# Editing a minibinder against a Bet v I/Major latex protein domain

The target was a Bet v I/Major latex protein domain-containing protein from Malvoideae, possibly just one domain of it.

Target sequence: MGVVTYNYDSTSPVAPARLFKAFVLEADKVWPIAAPHAIQSIEVEANPVPGSIVKINFVEGLPFQYMKHQIGGHDENKFSYSYSLIEGGPLGDKLEKINYENKFEAAVGGGSVCKSSMKFYTFGDYVITEDEIKALIKGSEGVYKAIEAYLLANPDACN

Starting minibinder: GTPEEARLLRYLREQQIKAAHLFYEEDDGDAAKAVLRETLRVIAAVNPEFRGQARAALRADDEAEDGSEDALNTSVEQMMSVLALTIRSLEAKQ

Predicted complex (target, then binder):
């Protein structure tokens, strides 16, 4: 088993608290509406806790039918959260899981800096490459950008 | 739902699967866009609820930078979104 860590920063004109609500606290409502090209529905218990499973169902026709995330935790004061991709999506016979740690920080001049840390856990001698990691990030970037656009177009959402 | 809405729903579901397959499996964004444009024209013609969104997405694609992969992907995502929301609205009425 190997572990590869990859850190990635991005920016958004949306304030940290709004992003945190959209990605964490209200994700099951927001994602299907904001990214309907990809996200069909999200299944999660009403009061999720660390260890709870979030199942993300994709629109029919996409390469992946679903992903399961296991909730790690979150901090509403720091706008940080963690979870693990434990089943489905890009996971196959070479990639056991991906651990995510994310944080939204206020940017100088307004908006947010979005800091992401990913740990890729692989089976056997397989070592995930930077190109493969960037491809996965590019896939998730579409959903992130769609949520951002939704929040910009809907000033009352997640306030 | 009406029989007309049921027929539209079946057509839209078929178009969604076709466009997604072309875009993600065959990596043929131009073909996927062509399917989506045809589909959104139908939505604009027959579905008052999503007509405005369908027309807006078609206009945005008309104005998009030719030959840009980013512009193509943005157009496909935008049109897929209108299609998906139209399908969900019709499904809720069944």
């Amino acid at each position: 088993m190997g572990v590869v860590t990859y850190n990635y920063d991005s920016t958004s004109p949306v304030a940290p608290a709004r992003l945190f609500k959209a990605f964490v606290l209200e994700a099951d409502k927001v994602w299907p509406i904001a990214a309907p090209h990809a996200i069909q529905s999200i299944e999660v218990e009403a009061n999720p806790v660390p260890g709870s499973i979030v199942k993300i169902n994709f629109v029919e026709g996409l390469p992946f039918q679903y992903m399961k995330h296991q909730i790690g935790g979150h901090d509403e004061n720091k706008f940080s959260y963690s979870y693990s991709l434990i089943e489905g999506g890009p996971l196959g016979d070479k990639l056991e899981k991906i651990n995510y740690e994310n944080k939204f920080e206020a940017a100088v001049g307004g908006g947010s800096v979005c800091k992401s840390s990913m740990k890729f856990y692989t089976f056997g001698d397989y070592v995930i490459t930077e190109d493969e990691i960037k491809a996965l990030i590019k896939g998730s970037e579409g959903v992130y950008k769609a949520i951002e656009a939704y929040l910009l177009a809907n000033p009352d959402a997640c306030n | 739902g009406t029989p007309e809405e049921a027929r539209l729903l079946r057509y839209l579901r078929e178009q969604q699967i076709k466009a997604a397959h072309l875009f993600y499996e065959e990596d043929d964004g131009d073909a996927a866009k062509a399917v989506l444009r045809e589909t959104l024209r139908v939505i604009a013609a027959v579905n008052p609820e999503f007509r405005g969104q369908a027309r807006a997405a078609l206009r945005a694609d008309d104005e998009a930078e030719d030959g840009s992969e980013d512009a193509l992907n943005t157009s496909v995502e935008q049109m897929m979104s209108v299609l998906a929301l139209t399908i969900r609205s019709l499904e809720a009425k069944q």

All structures and binding effects described here were computed, and none was measured.

## Helix 4 and the target's P36–H37 loop

Round 1 made the edit S81N in the binder's helix 4, where the serine rested against the target's P36. The modelled interface deteriorated sharply, and the starting design remained the incumbent, the best design so far. The variant had no reliable bound arrangement from which to read contacts. Asparagine's larger amide group may have been hard to accommodate so close to the proline ring.

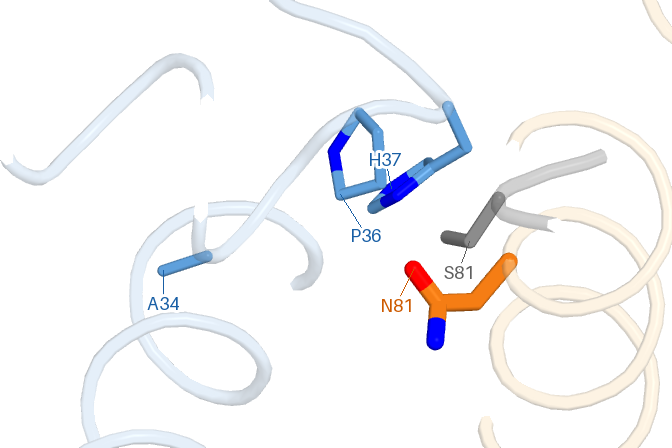
S81N near target A34, P36 and H37, with the old side chain gray, the new one orange and the target's residues blue. These views use one predicted model apiece and draw its polar contacts as dashes; a bond that most other predictions lack is treated as absent in the text.

Round 2 tried R88Y, further along the same helix. The arginine lay against target P36 and hydrogen-bonded to the backbone at P32, P36 and I39. The result was a large predicted loss, with no dependable placement of the binder. Arginine's guanidinium group can donate hydrogen bonds to several backbone carbonyls at once, which tyrosine's rigid ring and lone hydroxyl probably could not reproduce.

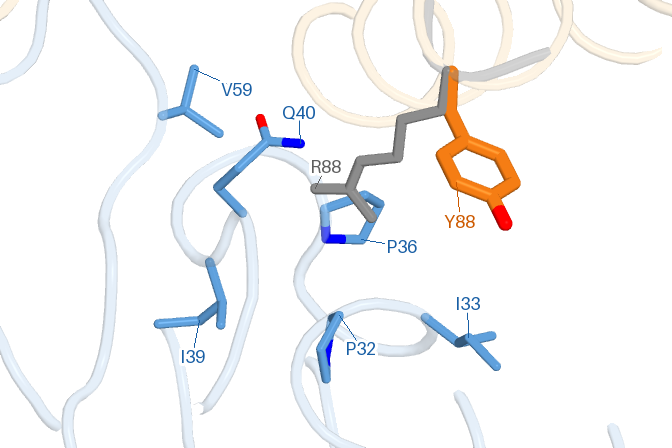
R88Y laid onto the earlier design's pose, with target P32, I33, P36, I39, Q40 and V59.

In round 3, M80I replaced a binder methionine that leaned on target H37. Computed binding went down steeply, and the complex could not be modelled with any certainty. Both residues are nonpolar, so shape was the likelier issue: isoleucine is shorter, branches next to the backbone and cannot bend around a neighbour as methionine can.

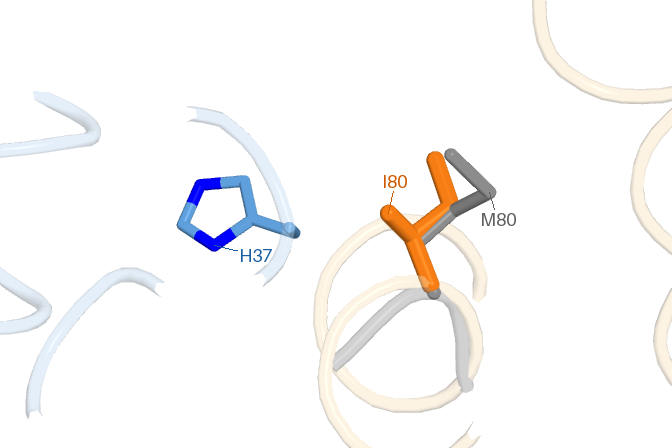
M80I laid onto the earlier design's pose, beside target H37.

Round 4 introduced L85H at another helix 4 position touching the target's P36. This variant was expected to be a much weaker binder, and no trustworthy complex emerged. Leucine offers proline a nonpolar surface, whereas histidine would presumably have brought polar ring nitrogens into that contact without partners for them.

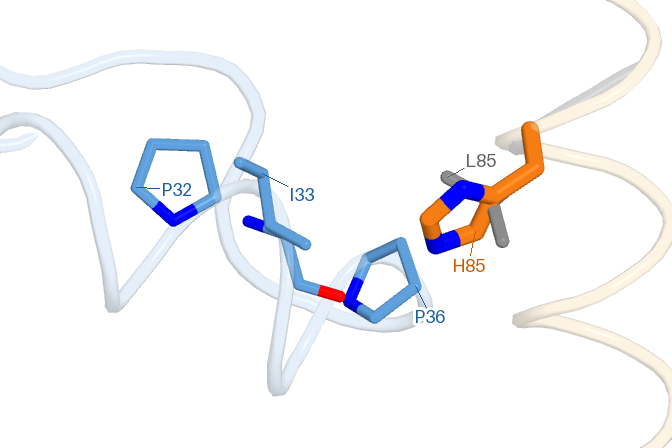
L85H laid onto the earlier design's pose, with target P32, I33 and P36.

## The target's V59–P63 loop and H37

Round 5 moved to the binder's helix 1 with Q16V, replacing a glutamine that sat against target V59. A large predicted loss followed, and the binder's position on the target became uncertain. Pairing valine with valine might look attractive, but the shorter side chain may have fallen short of the loop, and it had no polar tip to offer.

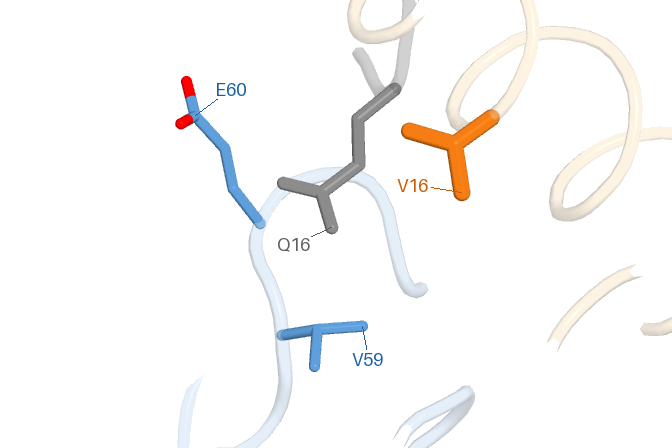
Q16V with target V59 and E60.

Round 6 tested E25V, also in helix 1, where the glutamate only grazed target P63. Computed binding held about level, and the incumbent stayed. The valine made fuller contact with P63, while the binder's R88 lost its hydrogen bond to the backbone of target P36. The two changes may have offset each other, or this peripheral position may simply have mattered little.

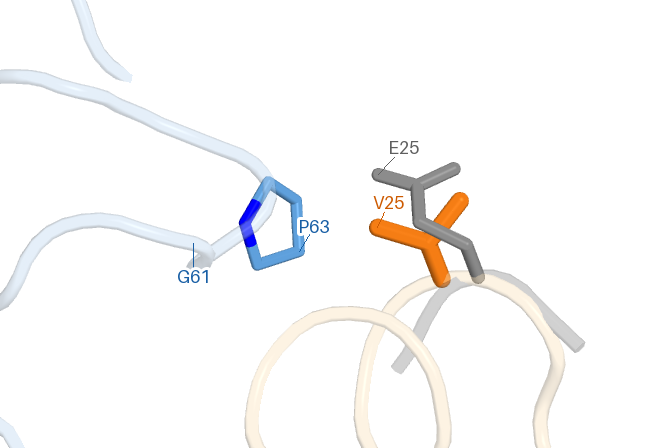
E25V with target G61 and P63.

Round 7 returned to the methionine against target H37, this time with M80K. The modelled interface deteriorated badly, leaving no credible bound structure. Lysine is long and flexible like methionine but ends in a charge. Taken with the isoleucine result, this suggested that the position needed both an unbranched shape and a nonpolar character.

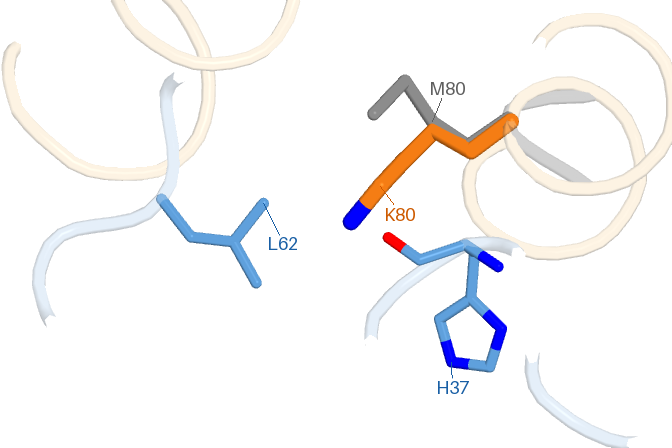
M80K laid onto the earlier design's pose, with target H37 and L62.

In round 8, E25K reversed the charge of the binder residue at the fringe of target P63. There was no appreciable predicted gain or loss, and the edit was dropped. The lysine merely brushed target L62. With negative, nonpolar and positive side chains all faring alike, the position appeared to contribute little.

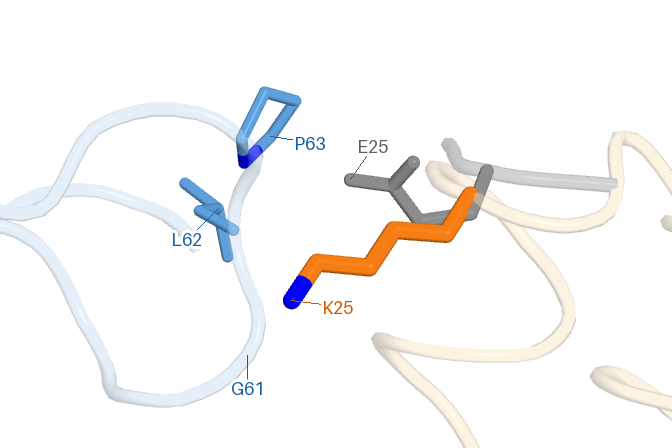
E25K with target G61, L62 and P63.

## Helix 2, helix 4 and the target's K138–K145 helix

Round 9 made the edit G29A in the binder's helix 2, at a glycine with no persistent target contact. Computed binding went up, and the variant became the incumbent. The alanine made no lasting contact either, so the contacts did not explain the gain. Alanine favors a helical backbone more than glycine does, and it may have steadied the binder's own fold.

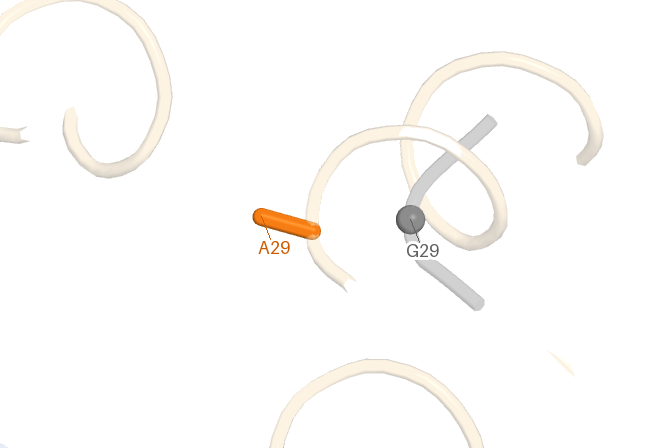
G29A, with no target residue close enough to be drawn.

Round 10 added E77W to the G29A design, replacing a helix 4 glutamate that touched only target H37. The modelled interface improved, and the edit was carried forward. The tryptophan kept the H37 contact and also lay against E141, G142 and K145 on a target helix. Elsewhere, the binder's F23 came to rest against target K138 and hydrogen-bonded to it through its own backbone.

Glycine has no side chain, so G142 probably left room for a broad, flat ring, flanked by the nonpolar stems of E141 and K145. The tryptophan thus appeared to bridge the target's loop and helix.

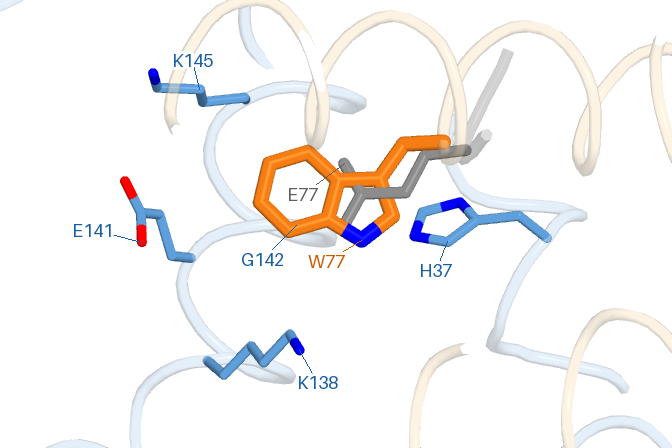
E77W with target H37, K138, E141, G142 and K145.

## Helix 1 along the target's V59–P63 loop

Round 11 repeated E25K, now on the incumbent carrying G29A and E77W, in which the glutamate still only skimmed target P63. The variant was expected to bind about as well as the incumbent and was not kept. The lysine had no sustained target contact, though the binder's I17 picked up one with target G61. Charge at position 25 again seemed unimportant.

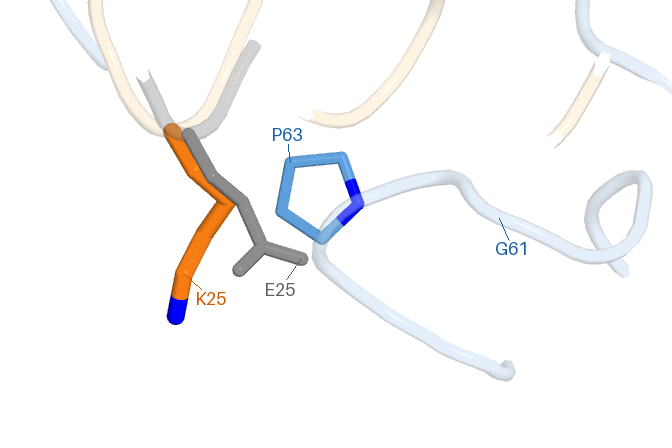
E25K with target G61 and P63.

Round 12 tried Q16R at the helix 1 glutamine resting on target V59. This brought a large predicted gain, and the new incumbent carried G29A, E77W and Q16R. The arginine preserved the V59 contact, hydrogen-bonded to the backbone of target E60 and formed a salt bridge with its side chain. Its long stem probably did the glutamine's packing job while its charged tip engaged E60, a combination beyond the short valine of round 5.

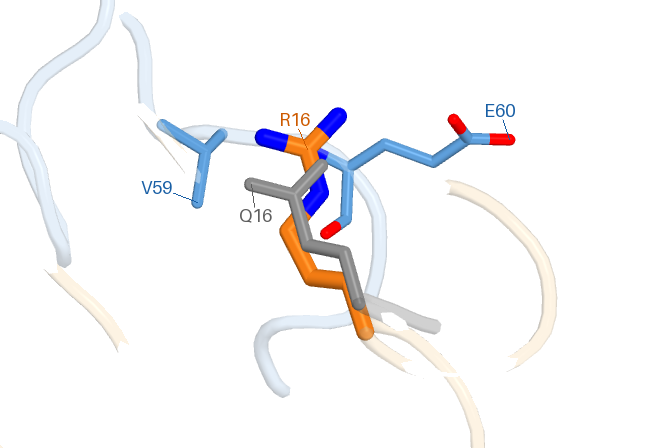
Q16R with target V59 and E60.

In round 13, I17V trimmed the neighbouring binder residue, which lay against target E60. Computed binding was essentially unchanged, so the isoleucine stayed. The valine touched both E60 and G61 of the target. These side chains share a branched, nonpolar shape, and isoleucine's extra carbon was apparently dispensable.

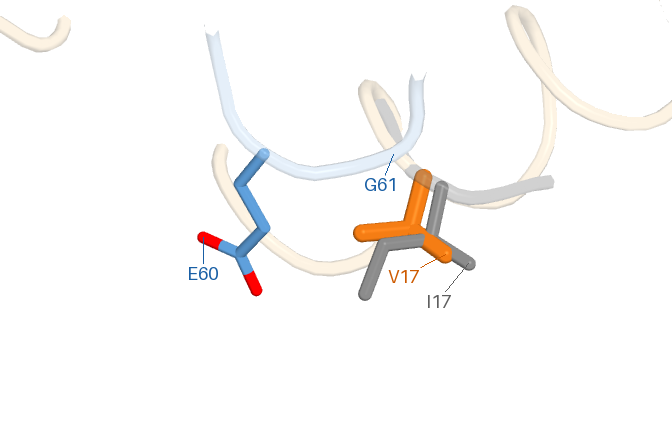
I17V with target E60 and G61.

## Side chains facing the target's two loops

Round 14 made the edit S81T at the helix 4 serine against target P36. The modelled interface neither improved nor deteriorated appreciably, and the incumbent was retained. Threonine kept the P36 contact, although the binder's R16 lost its salt bridge with target E60 and its W77 lost contact with target H37. Those losses had little net effect, a caution against judging a design by any one contact. Set beside the asparagine of round 1, the result suggested room for an added methyl group but not for an amide.

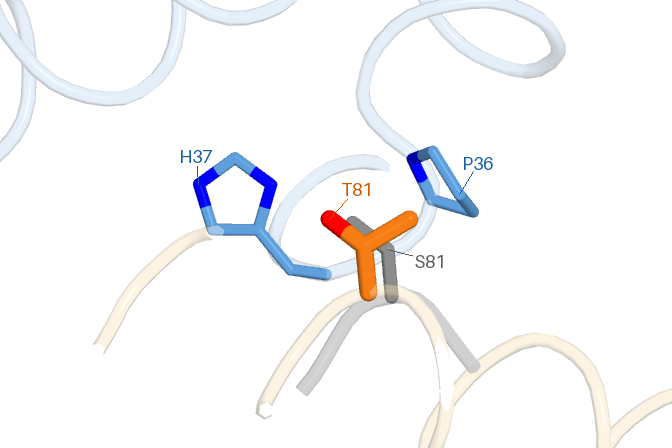
S81T with target P36 and H37.

Round 15 enlarged another helix 4 residue touching target P36, through A84I. The variant was expected to be a far weaker binder and was discarded. The isoleucine itself reached more of the target, contacting H37 and V59 as well as P36. However, the binder's R16 shifted its packing from target V59 to E60, and its F23 lost both the packing and the backbone hydrogen bond with target K138. The added bulk probably acted as a wedge, disturbing the fit across the interface.

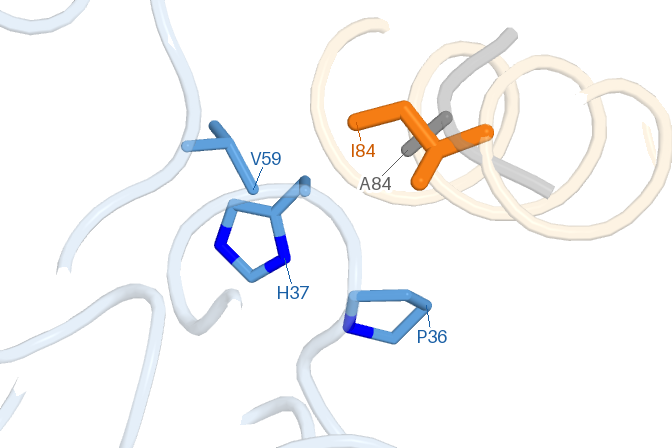
A84I with target P36, H37 and V59.

In round 16, A20E changed a helix 1 alanine that lightly touched target G61 and L62. Computed binding went down heavily. The glutamate pressed more closely against both residues, while the binder's R16 lost its contact with target V59. A likely cause was a larger, charged group crowded against a loop that offered it no positive partner and already carried the acidic E60.

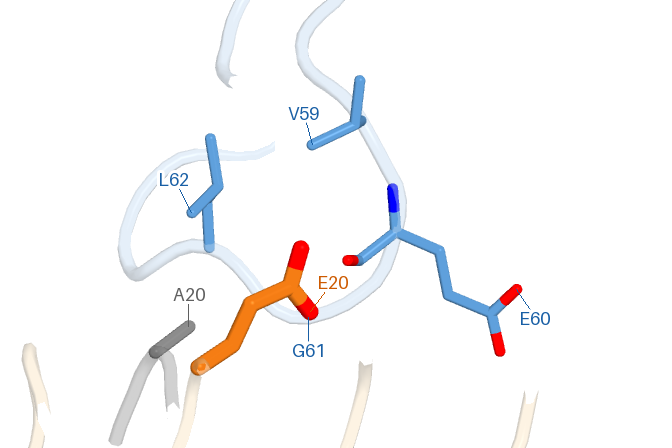
A20E with target V59, E60, G61 and L62.

Round 17 tested R16K at the binder arginine that touched target V59 and held E60 by a backbone hydrogen bond and a salt bridge. Although the charge was conserved, the predicted loss was large. The lysine retained only the hydrogen bond to the E60 backbone. The binder's I17 also lost contact with E60, while its S81 gained a hydrogen bond to target H37. Positive charge alone seemed insufficient, and arginine's greater reach and broad, flat tip were probably needed to engage V59 and E60 together.

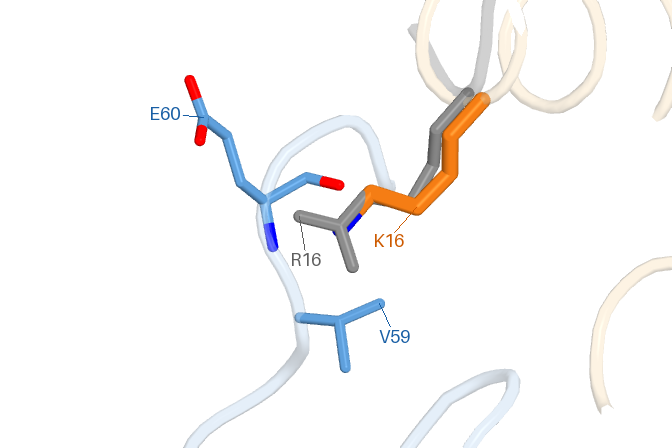
R16K with target V59 and E60.

Round 18 made the edit W77K, replacing the binder tryptophan that spanned target H37, E141, G142 and K145. The modelled interface deteriorated severely, and the binder had no well-defined position on the target. Lysine might have paired with E141, but it would also have approached the like-charged K145 and could not have covered the patch as the ring did. Tryptophan had now outperformed side chains of both charges, which pointed to its broad surface as the useful feature.

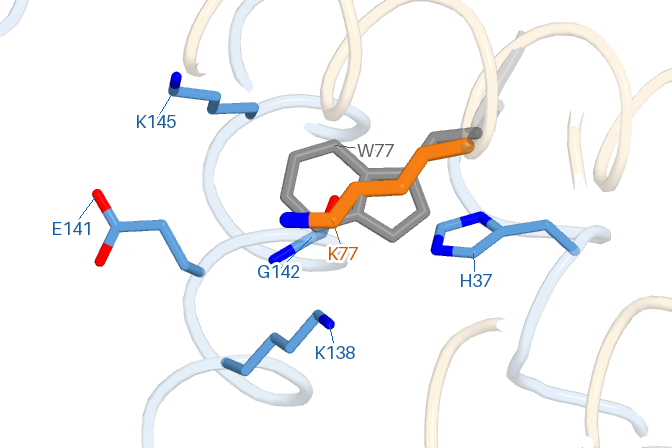
W77K laid onto the earlier design's pose, with target H37, K138, E141, G142 and K145.

## What the target wants from a binder

The best design was the incumbent from round 12, carrying Q16R, G29A and E77W. It was expected to be a much stronger binder than the starting design, and its interface was modelled with confidence.

Final minibinder: GTPEEARLLRYLREQRIKAAHLFYEEDDADAAKAVLRETLRVIAAVNPEFRGQARAALRADDEAEDGSEDALNTSVWQMMSVLALTIRSLEAKQ

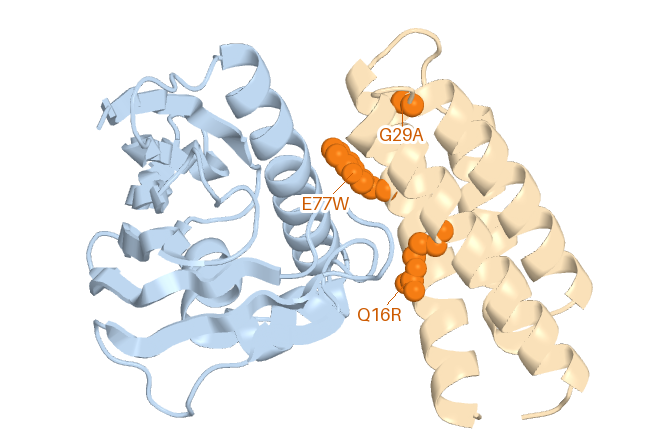
The whole final complex, with the target pale blue, the binder pale orange and the side chains that differ from the start shown as orange spheres.

At the target's P36–H37 loop, the predictions favor a close fit from the binder's helix 4: serine or threonine at 81, a small alanine at 84, a nonpolar leucine at 85, and arginine at 88 to hydrogen-bond with the target backbone at P32 and I39. They also favor keeping the binder's M80, even though it was not among the final model's contacts. At binder position 77, they favor a broad aromatic ring reaching from target H37 onto E141, G142 and K145.

Along the target's V59–P63 loop, the predictions favor arginine at binder position 16, isoleucine or valine at 17 and alanine at 20. Position 25 tolerated every side chain tried, and away from the target, alanine was preferred to glycine at 29. In the final model, the binder's Y24 also rested on target L62 and P63, its F23 engaged target K138, and its D27 formed a salt bridge with that lysine, though none of these positions was tested by an edit.

The predictions argue against bulk at binder positions 20 and 84, even when it adds contacts, and against asparagine at 81, histidine at 85 or tyrosine at 88. They also disfavor valine at 16, isoleucine at 80, and lysine in place of R16, W77 or M80.